# Side-chain replacements in a minibinder against an HTH asnC-type protein

The binder covered a patch of its target, an HTH asnC-type domain-containing protein, made up of an exposed strand edge, a neighboring helix and the loops around them. In the 64-residue starting design, the binder's first strand paired with the target strand, and its helix lay against the target helix.

Target sequence: MDDSRLDRTDLAILAALQVDGRITNAELAERVNLSPSACLRRVQRLESTGVIAGYAAWVDPAKVGLGLQAFVRVQLARHDAEAIADFSRQVNTWDEIVACHALTGDMDYLLQVVVRDLEHFSRFLLDRLLQGNAVADVNSSFVLRAVKQTRRLALDHLV

Starting binder: GRRVFIQVEVLADQEDRFLRFLRLGRDLMRRARERGFTVFEPELAFLLDPEGRPKYQANYFFER

The two are predicted to dock like this:
């Protein structure tokens, strides 16, 4: 925690990078009122300490033929350590699942599933998720419309 | 048992999308029966989305 202490300049760097991960160091340094060398050292520290977790392109699923998104709530039949570990291993092998979160409440997991269409979803559901006996209950809802979608974190609580 | 609920919705802007929607729902139910699920009567509805646009909704329920 003490090694992750961030100052206002660090927050400005993070804000800029969250908008444009391809911003040049020279442009970033100018925006945050640092020399290029000082800016580079700060970015490298944010990377090495893990505050910046990584960089990646964000692909629009619709433009690559992945036109259906669903949120799938899952209840396991068993909750011992082996059953949980086995489910986690299976989930990590299925490319249709882009996120899987263990949740508090009545259901064990929330899966975010991205597929081409309903036929693809049907195969995923019946031939993968429900194959075998690990899963007791499933509740799926399809995304009708994305109202908001962002990867930016507000950092105002650190000021 | 094992309980599966699936809610599928489509905007009701074209009749052929509705017919495709119904065909895919029949395929889903048939595949579930082939895998040993009891398939209950789907709930079909004609609704409005939050912006007042018409949509079709189907709720599928299977149990094994």
């Amino acid at each position: 925690m003490d090694d992750s202490r961030l100052d206002r300049t660090d927050l400005a760097i993070l804000a800029a990078l969250q908008v444009d991960g391809r911003i040049t160091n020279a442009e970033l340094a100018e925006r945050v009122n640092l020399s290029p060398s000082a800016c580079l050292r700060r970015v490298q520290r944010l990377e090495s300490t893990g505050v910046i977790a990584g960089y990646a392109a964000w692909v629009d699923p619709a433009k690559v033929g992945l036109g259906l998104q669903a949120f799938v709530r899952v209840q396991l039949a068993r909750h011992d350590a082996e059953a949980i570990a086995d489910f986690s291993r299976q989930v990590n092998t299925w490319d249709e699942i882009v996120a899987c979160h263990a949740l508090t409440g009545d259901m064990d997991y929330l899966l975010q599933v991205v597929v081409r269409d309903l036929e693809h979803f049907s195969r995923f559901l019946l031939d993968r998720l429900l194959q075998g006996n690990a899963v007791a209950d499933v509740n799926s809802s399809f995304v009708l419309r994305a109202v908001k979608q962002t990867r930016r974190l507000a950092l105002d609580h650190l000021v | 048992g094992r309980r599966v609920f699936i809610q599928v919705e489509v905007l009701a802007d074209q009749e052929d999308r509705f017919l495709r929607f119904l065909r895919l729902g029949r395929d889903l139910m048939r595949r579930a029966r082939e895998r040993g699920f009891t398939v209950f009567e789907p709930e079909l509805a004609f609704l409005l989305d939050p912006e007042g646009r018409p949509k079709y909704q189907a709720n599928y329920f299977f149990e094994r």

All structures here were computed, so every effect on binding is a prediction and not a measurement. Each candidate carried one replacement in the parent, meaning the best design at that point.

## The paired strand and the helix beside it

The first candidate had leucine in place of Val4, a first-strand residue that rested against the target's Leu130. This binder was predicted to underperform the parent and was set aside. It could not be placed reliably on the target, so no contacts were available to explain the loss.

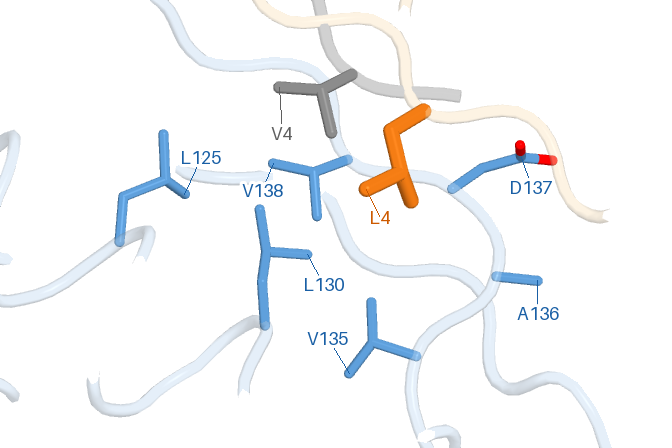
Leucine (orange) in place of binder Val4 (gray), with target residues in blue, including Leu125, Leu130 and Val138. These views use one predicted model apiece and draw its polar contacts as dashes; the text counts only contacts that most of the models share.

Next came tyrosine in place of Phe21, a helix residue with no consistent target contact. The replacement stabilized the modeled complex, and this candidate became the parent. Tyr21 lay against the target's Leu68 and Leu118, while binder Phe37 lost contact with target Leu130. The hydroxyl may have suited a partly exposed site and helped settle the ring against the leucines.

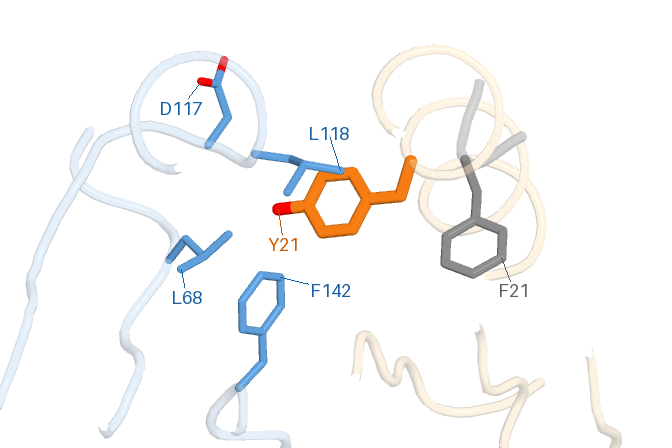
Tyrosine in place of binder Phe21, with target Leu68, Asp117, Leu118 and Phe142.

Tyrosine was then tried in place of Arg31, which formed a salt bridge from the binder's helix to the target's Glu119. The prediction suggested a less potent binder, and arginine stayed. Tyr31 touched target Arg123, Leu126 and Asp127, hydrogen bonding to the last, and binder Phe37 reached Leu126. These gains apparently did not repay the loss of the salt bridge and of contacts from binder Val4 and Ile6 to target Val138 and Ser140.

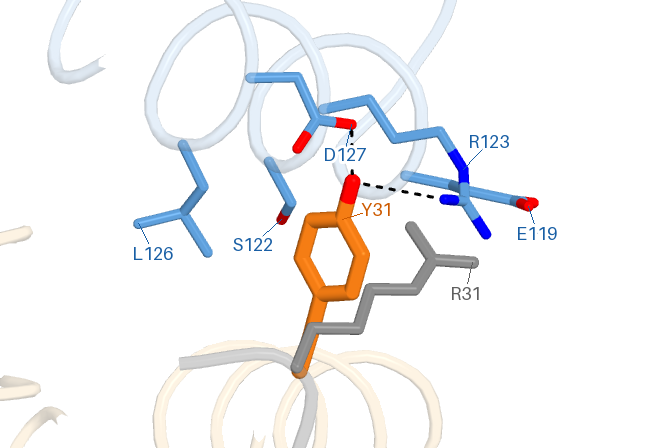
Tyrosine in place of binder Arg31, with target Glu119, Arg123, Leu126 and Asp127.

## Along the first strand

Phenylalanine went in place of Arg2, which touched the target's Leu130 and hydrogen bonded to the target backbone at Leu130, Gly132 and Val135. Afterward the binder was expected to bind more loosely, and the parent was kept. The ring lay against target Asn133, Val135 and Ala136, but it had no donors for backbone carbonyls, which probably explained the loss.

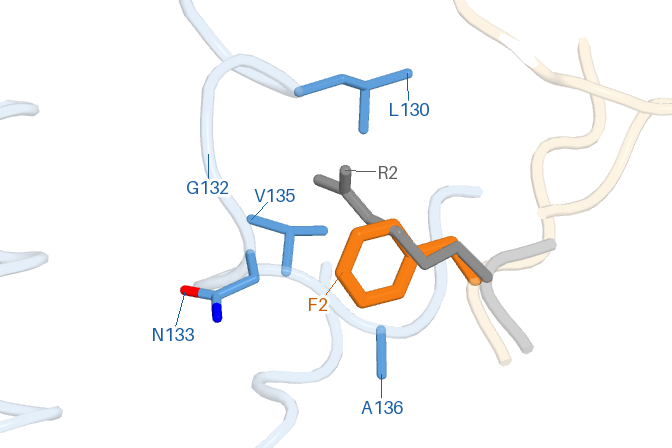
Phenylalanine in place of binder Arg2, with target Leu130, Gly132, Asn133, Val135 and Ala136.

Another candidate carried methionine in place of Gln7, whose backbone paired with that of the target's Ser140. It matched the parent in predicted binding and was not carried forward. Met7 kept the same pairing, as seemed reasonable for a contact that did not involve the side chain.

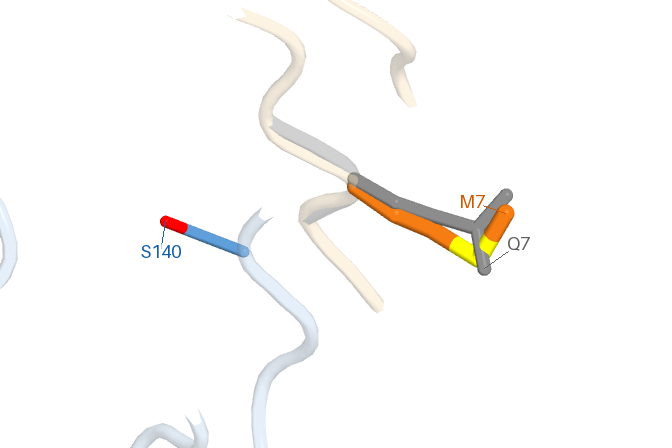
Methionine in place of binder Gln7, with target Ser140.

Farther along the strand, tryptophan was put in place of Val10, which only grazed the target's Leu144. The computed outcome was a less stable complex, so valine remained. The much larger ring still made only marginal contact with Leu144, and binder Val4 lost its contact with target Val138. The bulk may have disturbed the strand without burying any useful surface.

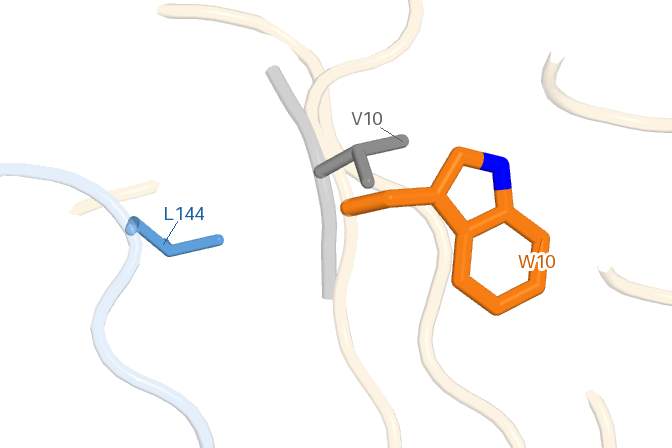
Tryptophan in place of binder Val10, with target Leu144.

Aspartate in place of Glu9 shortened a side chain that, in this parent, scarcely reached the target's Leu144. The model suggested that this made the binder more potent, and it became the parent. Asp9 sat more fully against Leu144. Since the charge was unchanged, the benefit plausibly came from the fit of a shorter, less flexible side chain.

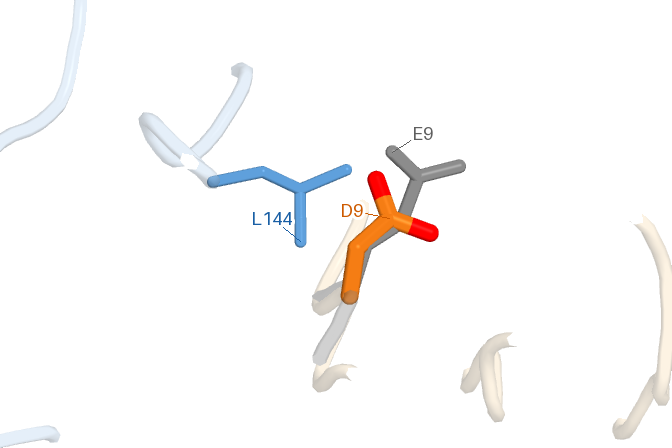
Aspartate in place of binder Glu9, with target Leu144.

Lysine was tried in place of Arg2, which lay against target Leu130 and Ala136 and still bonded to the backbone of Leu130, Gly132 and Val135. After the replacement, the binder was expected to bind much as before, and arginine was retained. Lys2 kept the hydrogen bonds to Gly132 and Val135 but not the other contacts. Set beside the phenylalanine result, this suggested that a positively charged donor for the target loop mattered most.

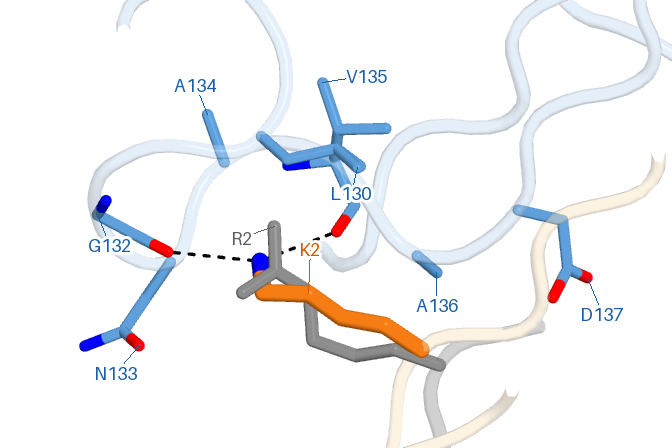
Lysine in place of binder Arg2, with target Leu130, Gly132, Val135 and Ala136.

## Helix against helix

In the binder's helix, isoleucine went in place of Leu28, which nestled against the target's Ser122 and Leu126. This candidate fell short of the parent in predicted binding and was dropped. Ile28 touched target Leu118 and Ser122 but no longer Leu126. Branching close to the backbone probably fitted this site less well, even though binder Arg31 was no longer near the like charge of target Arg123.

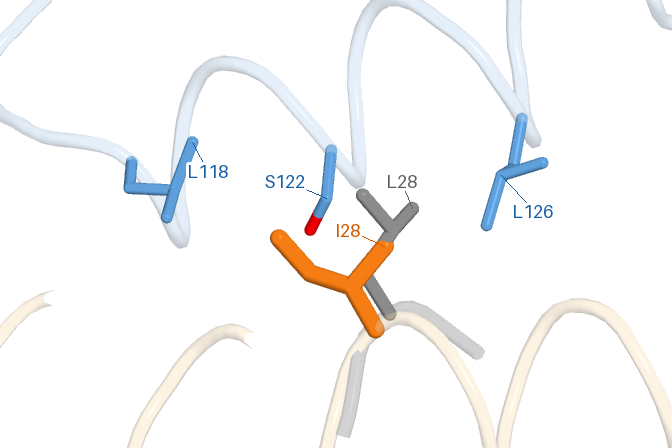
Isoleucine in place of binder Leu28, with target Leu118, Ser122 and Leu126.

One turn along, glutamine was put in place of Ala32, which just brushed the target's Leu126. The replacement greatly destabilized the modeled complex, and alanine stayed. Gln32 and binder Arg31 both pressed against Leu126, and binder Arg35 hydrogen bonded to its backbone. Arg31 also lost its salt bridge to target Glu119 and its closeness to target Arg123. Despite the added contacts, the longer polar side chain may have crowded a space suited to a methyl group.

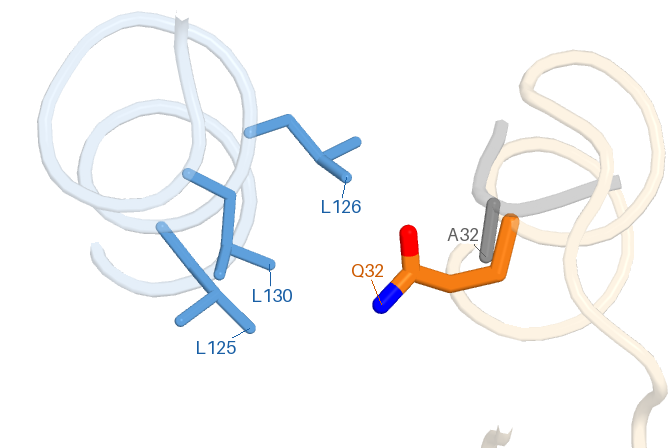
Glutamine in place of binder Ala32, with target Leu125, Leu126 and Leu130.

## Across the sheet and the helix face

On the binder's second strand, tryptophan was tried in place of Asp49, which made glancing contact with the target's Leu144. The prediction pointed to lower potency, and the parent stood. Trp49 did rest on Leu144, while binder Arg31 moved onto target Leu126 and away from Glu119 and Arg123. Losing that salt bridge, or the aspartate's charge near target Arg145, might have contributed, but the contacts gave no firm explanation.

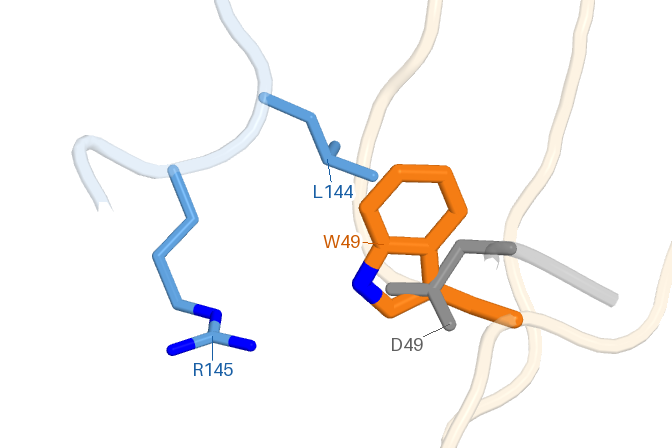
Tryptophan in place of binder Asp49, with target Leu144 and Arg145.

Leucine went in place of Ile6, a first-strand residue set among the target's Phe121, Leu125, Ser140 and Phe142. Afterward the binder was expected to hold about as tightly, and isoleucine was kept. Leu6 retained these contacts except Leu125, which binder Val4 picked up. This largely hydrophobic patch seemed able to accept either isomer.

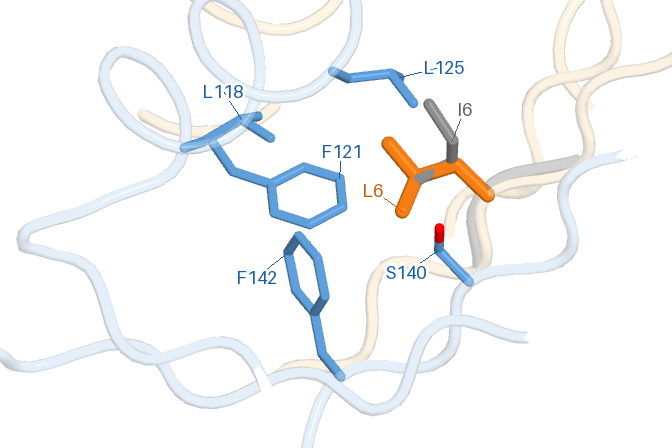
Leucine in place of binder Ile6, with target Phe121, Leu125, Ser140 and Phe142.

At the end of that strand, phenylalanine was put in place of Leu11, which leaned on the target's Leu144. This binder was computed to match the parent and was not adopted. Phe11 touched both Leu144 and target Arg145, so extra contact area at this position apparently brought little.

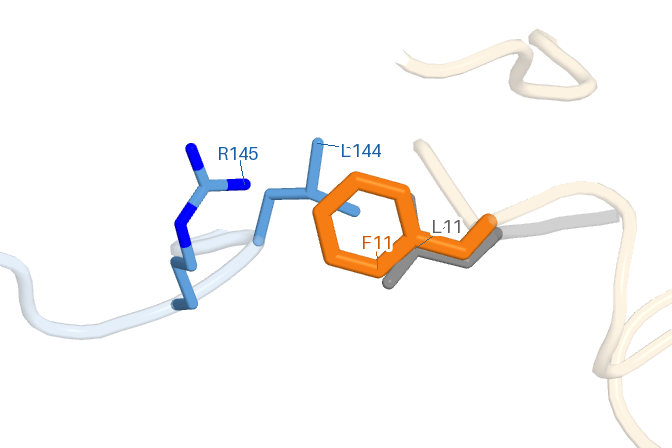
Phenylalanine in place of binder Leu11, with target Leu144 and Arg145.

Tyrosine in place of Leu28 changed the helix residue that faced the target's Ser122 and Leu126. The predicted outcome was a far less stable complex, and leucine remained. The model gave no trustworthy arrangement of the two chains. A large ring may not have fitted between the helices, which would agree with the sensitivity to shape suggested by isoleucine.

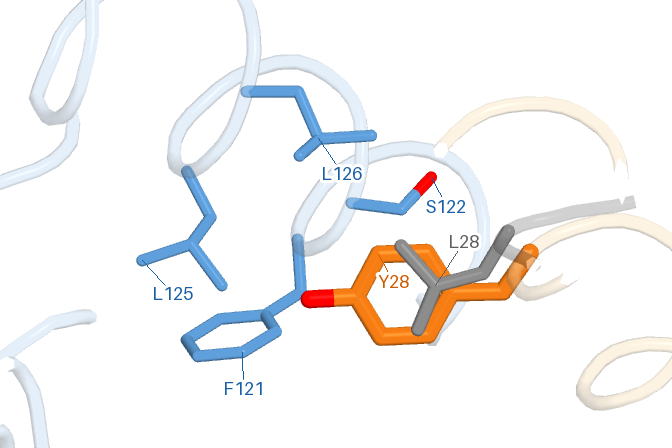
Tyrosine in place of binder Leu28, with target Phe121, Ser122, Leu125 and Leu126.

Proline was then tried in place of Leu11, the strand residue lying against the target's Leu144. The computation suggested greater potency, and this candidate became the parent. Pro11 kept the Leu144 contact, and binder Tyr21 gained one with target Asp117. Since leucine, phenylalanine and proline all reached Leu144, the advantage may have come from proline restricting the backbone to a suitable shape.

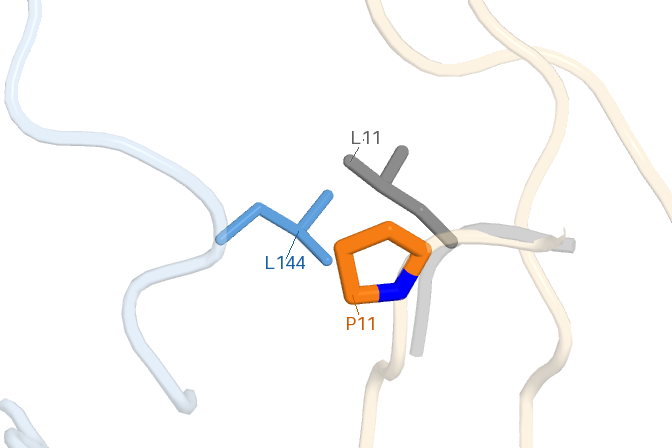
Proline in place of binder Leu11, with target Leu144.

Glutamine went in place of Leu24, a helix residue resting against the target's Leu118 and Glu119. After this replacement the binder was expected to bind more tightly, and it was kept. Gln24 preserved those contacts and added hydrogen bonds to target Asp117 and to the backbone of Leu118 and Glu119. Binder Val8 also reached target Leu118, and binder Tyr21 again touched target Leu68. The amide probably satisfied backbone groups left exposed at the start of the target helix, which leucine could not do.

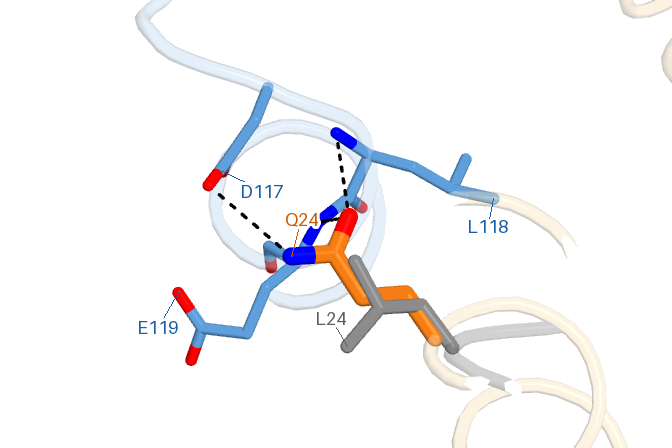
Glutamine in place of binder Leu24, with target Asp117, Leu118 and Glu119.

## The interface as a whole

The best design was this last candidate, which combined Asp9, Pro11, Tyr21 and Gln24. Its predicted binding was far better than that of the starting design, and its interface was modeled with confidence.

Final binder: GRRVFIQVDVPADQEDRFLRYLRQGRDLMRRARERGFTVFEPELAFLLDPEGRPKYQANYFFER

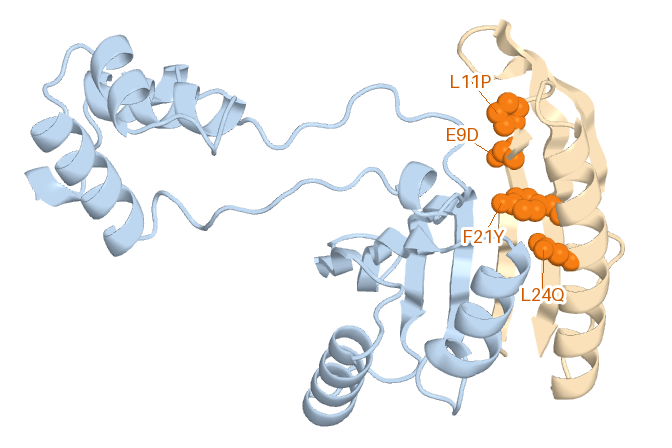
The final complex, with the target in pale blue, the binder in pale orange and the side chains that differ from the start as orange spheres.

The predictions favored a binder strand whose backbone, at positions 3, 5 and 7, paired with the target edge from Ala136 to Phe142. On that strand they favored arginine or lysine at position 2 to bond with the target loop, valine at 4, and isoleucine or leucine at 6 against target Phe121 and Phe142. Near target Leu144, compact residues did best: aspartate at binder positions 9 and 49, valine at 10 and proline at 11.

On the binder's helix, the predictions favored tyrosine at 21 against target Leu68 and Leu118, and glutamine at 24 to hydrogen bond with the start of the target helix. Leucine at 28 and alanine at 32 suited the surface around target Leu126. Arginine was preferred to tyrosine at 31, although its salt bridge was absent from the final model, while binder Arg35 still paired with target Asp127.

The predictions disfavored removing the hydrogen bond donor at binder position 2, lengthening Val4, and placing tryptophan at 10 or 49. They weighed most heavily against added bulk between the helices, as with tyrosine at 28 or glutamine at 32.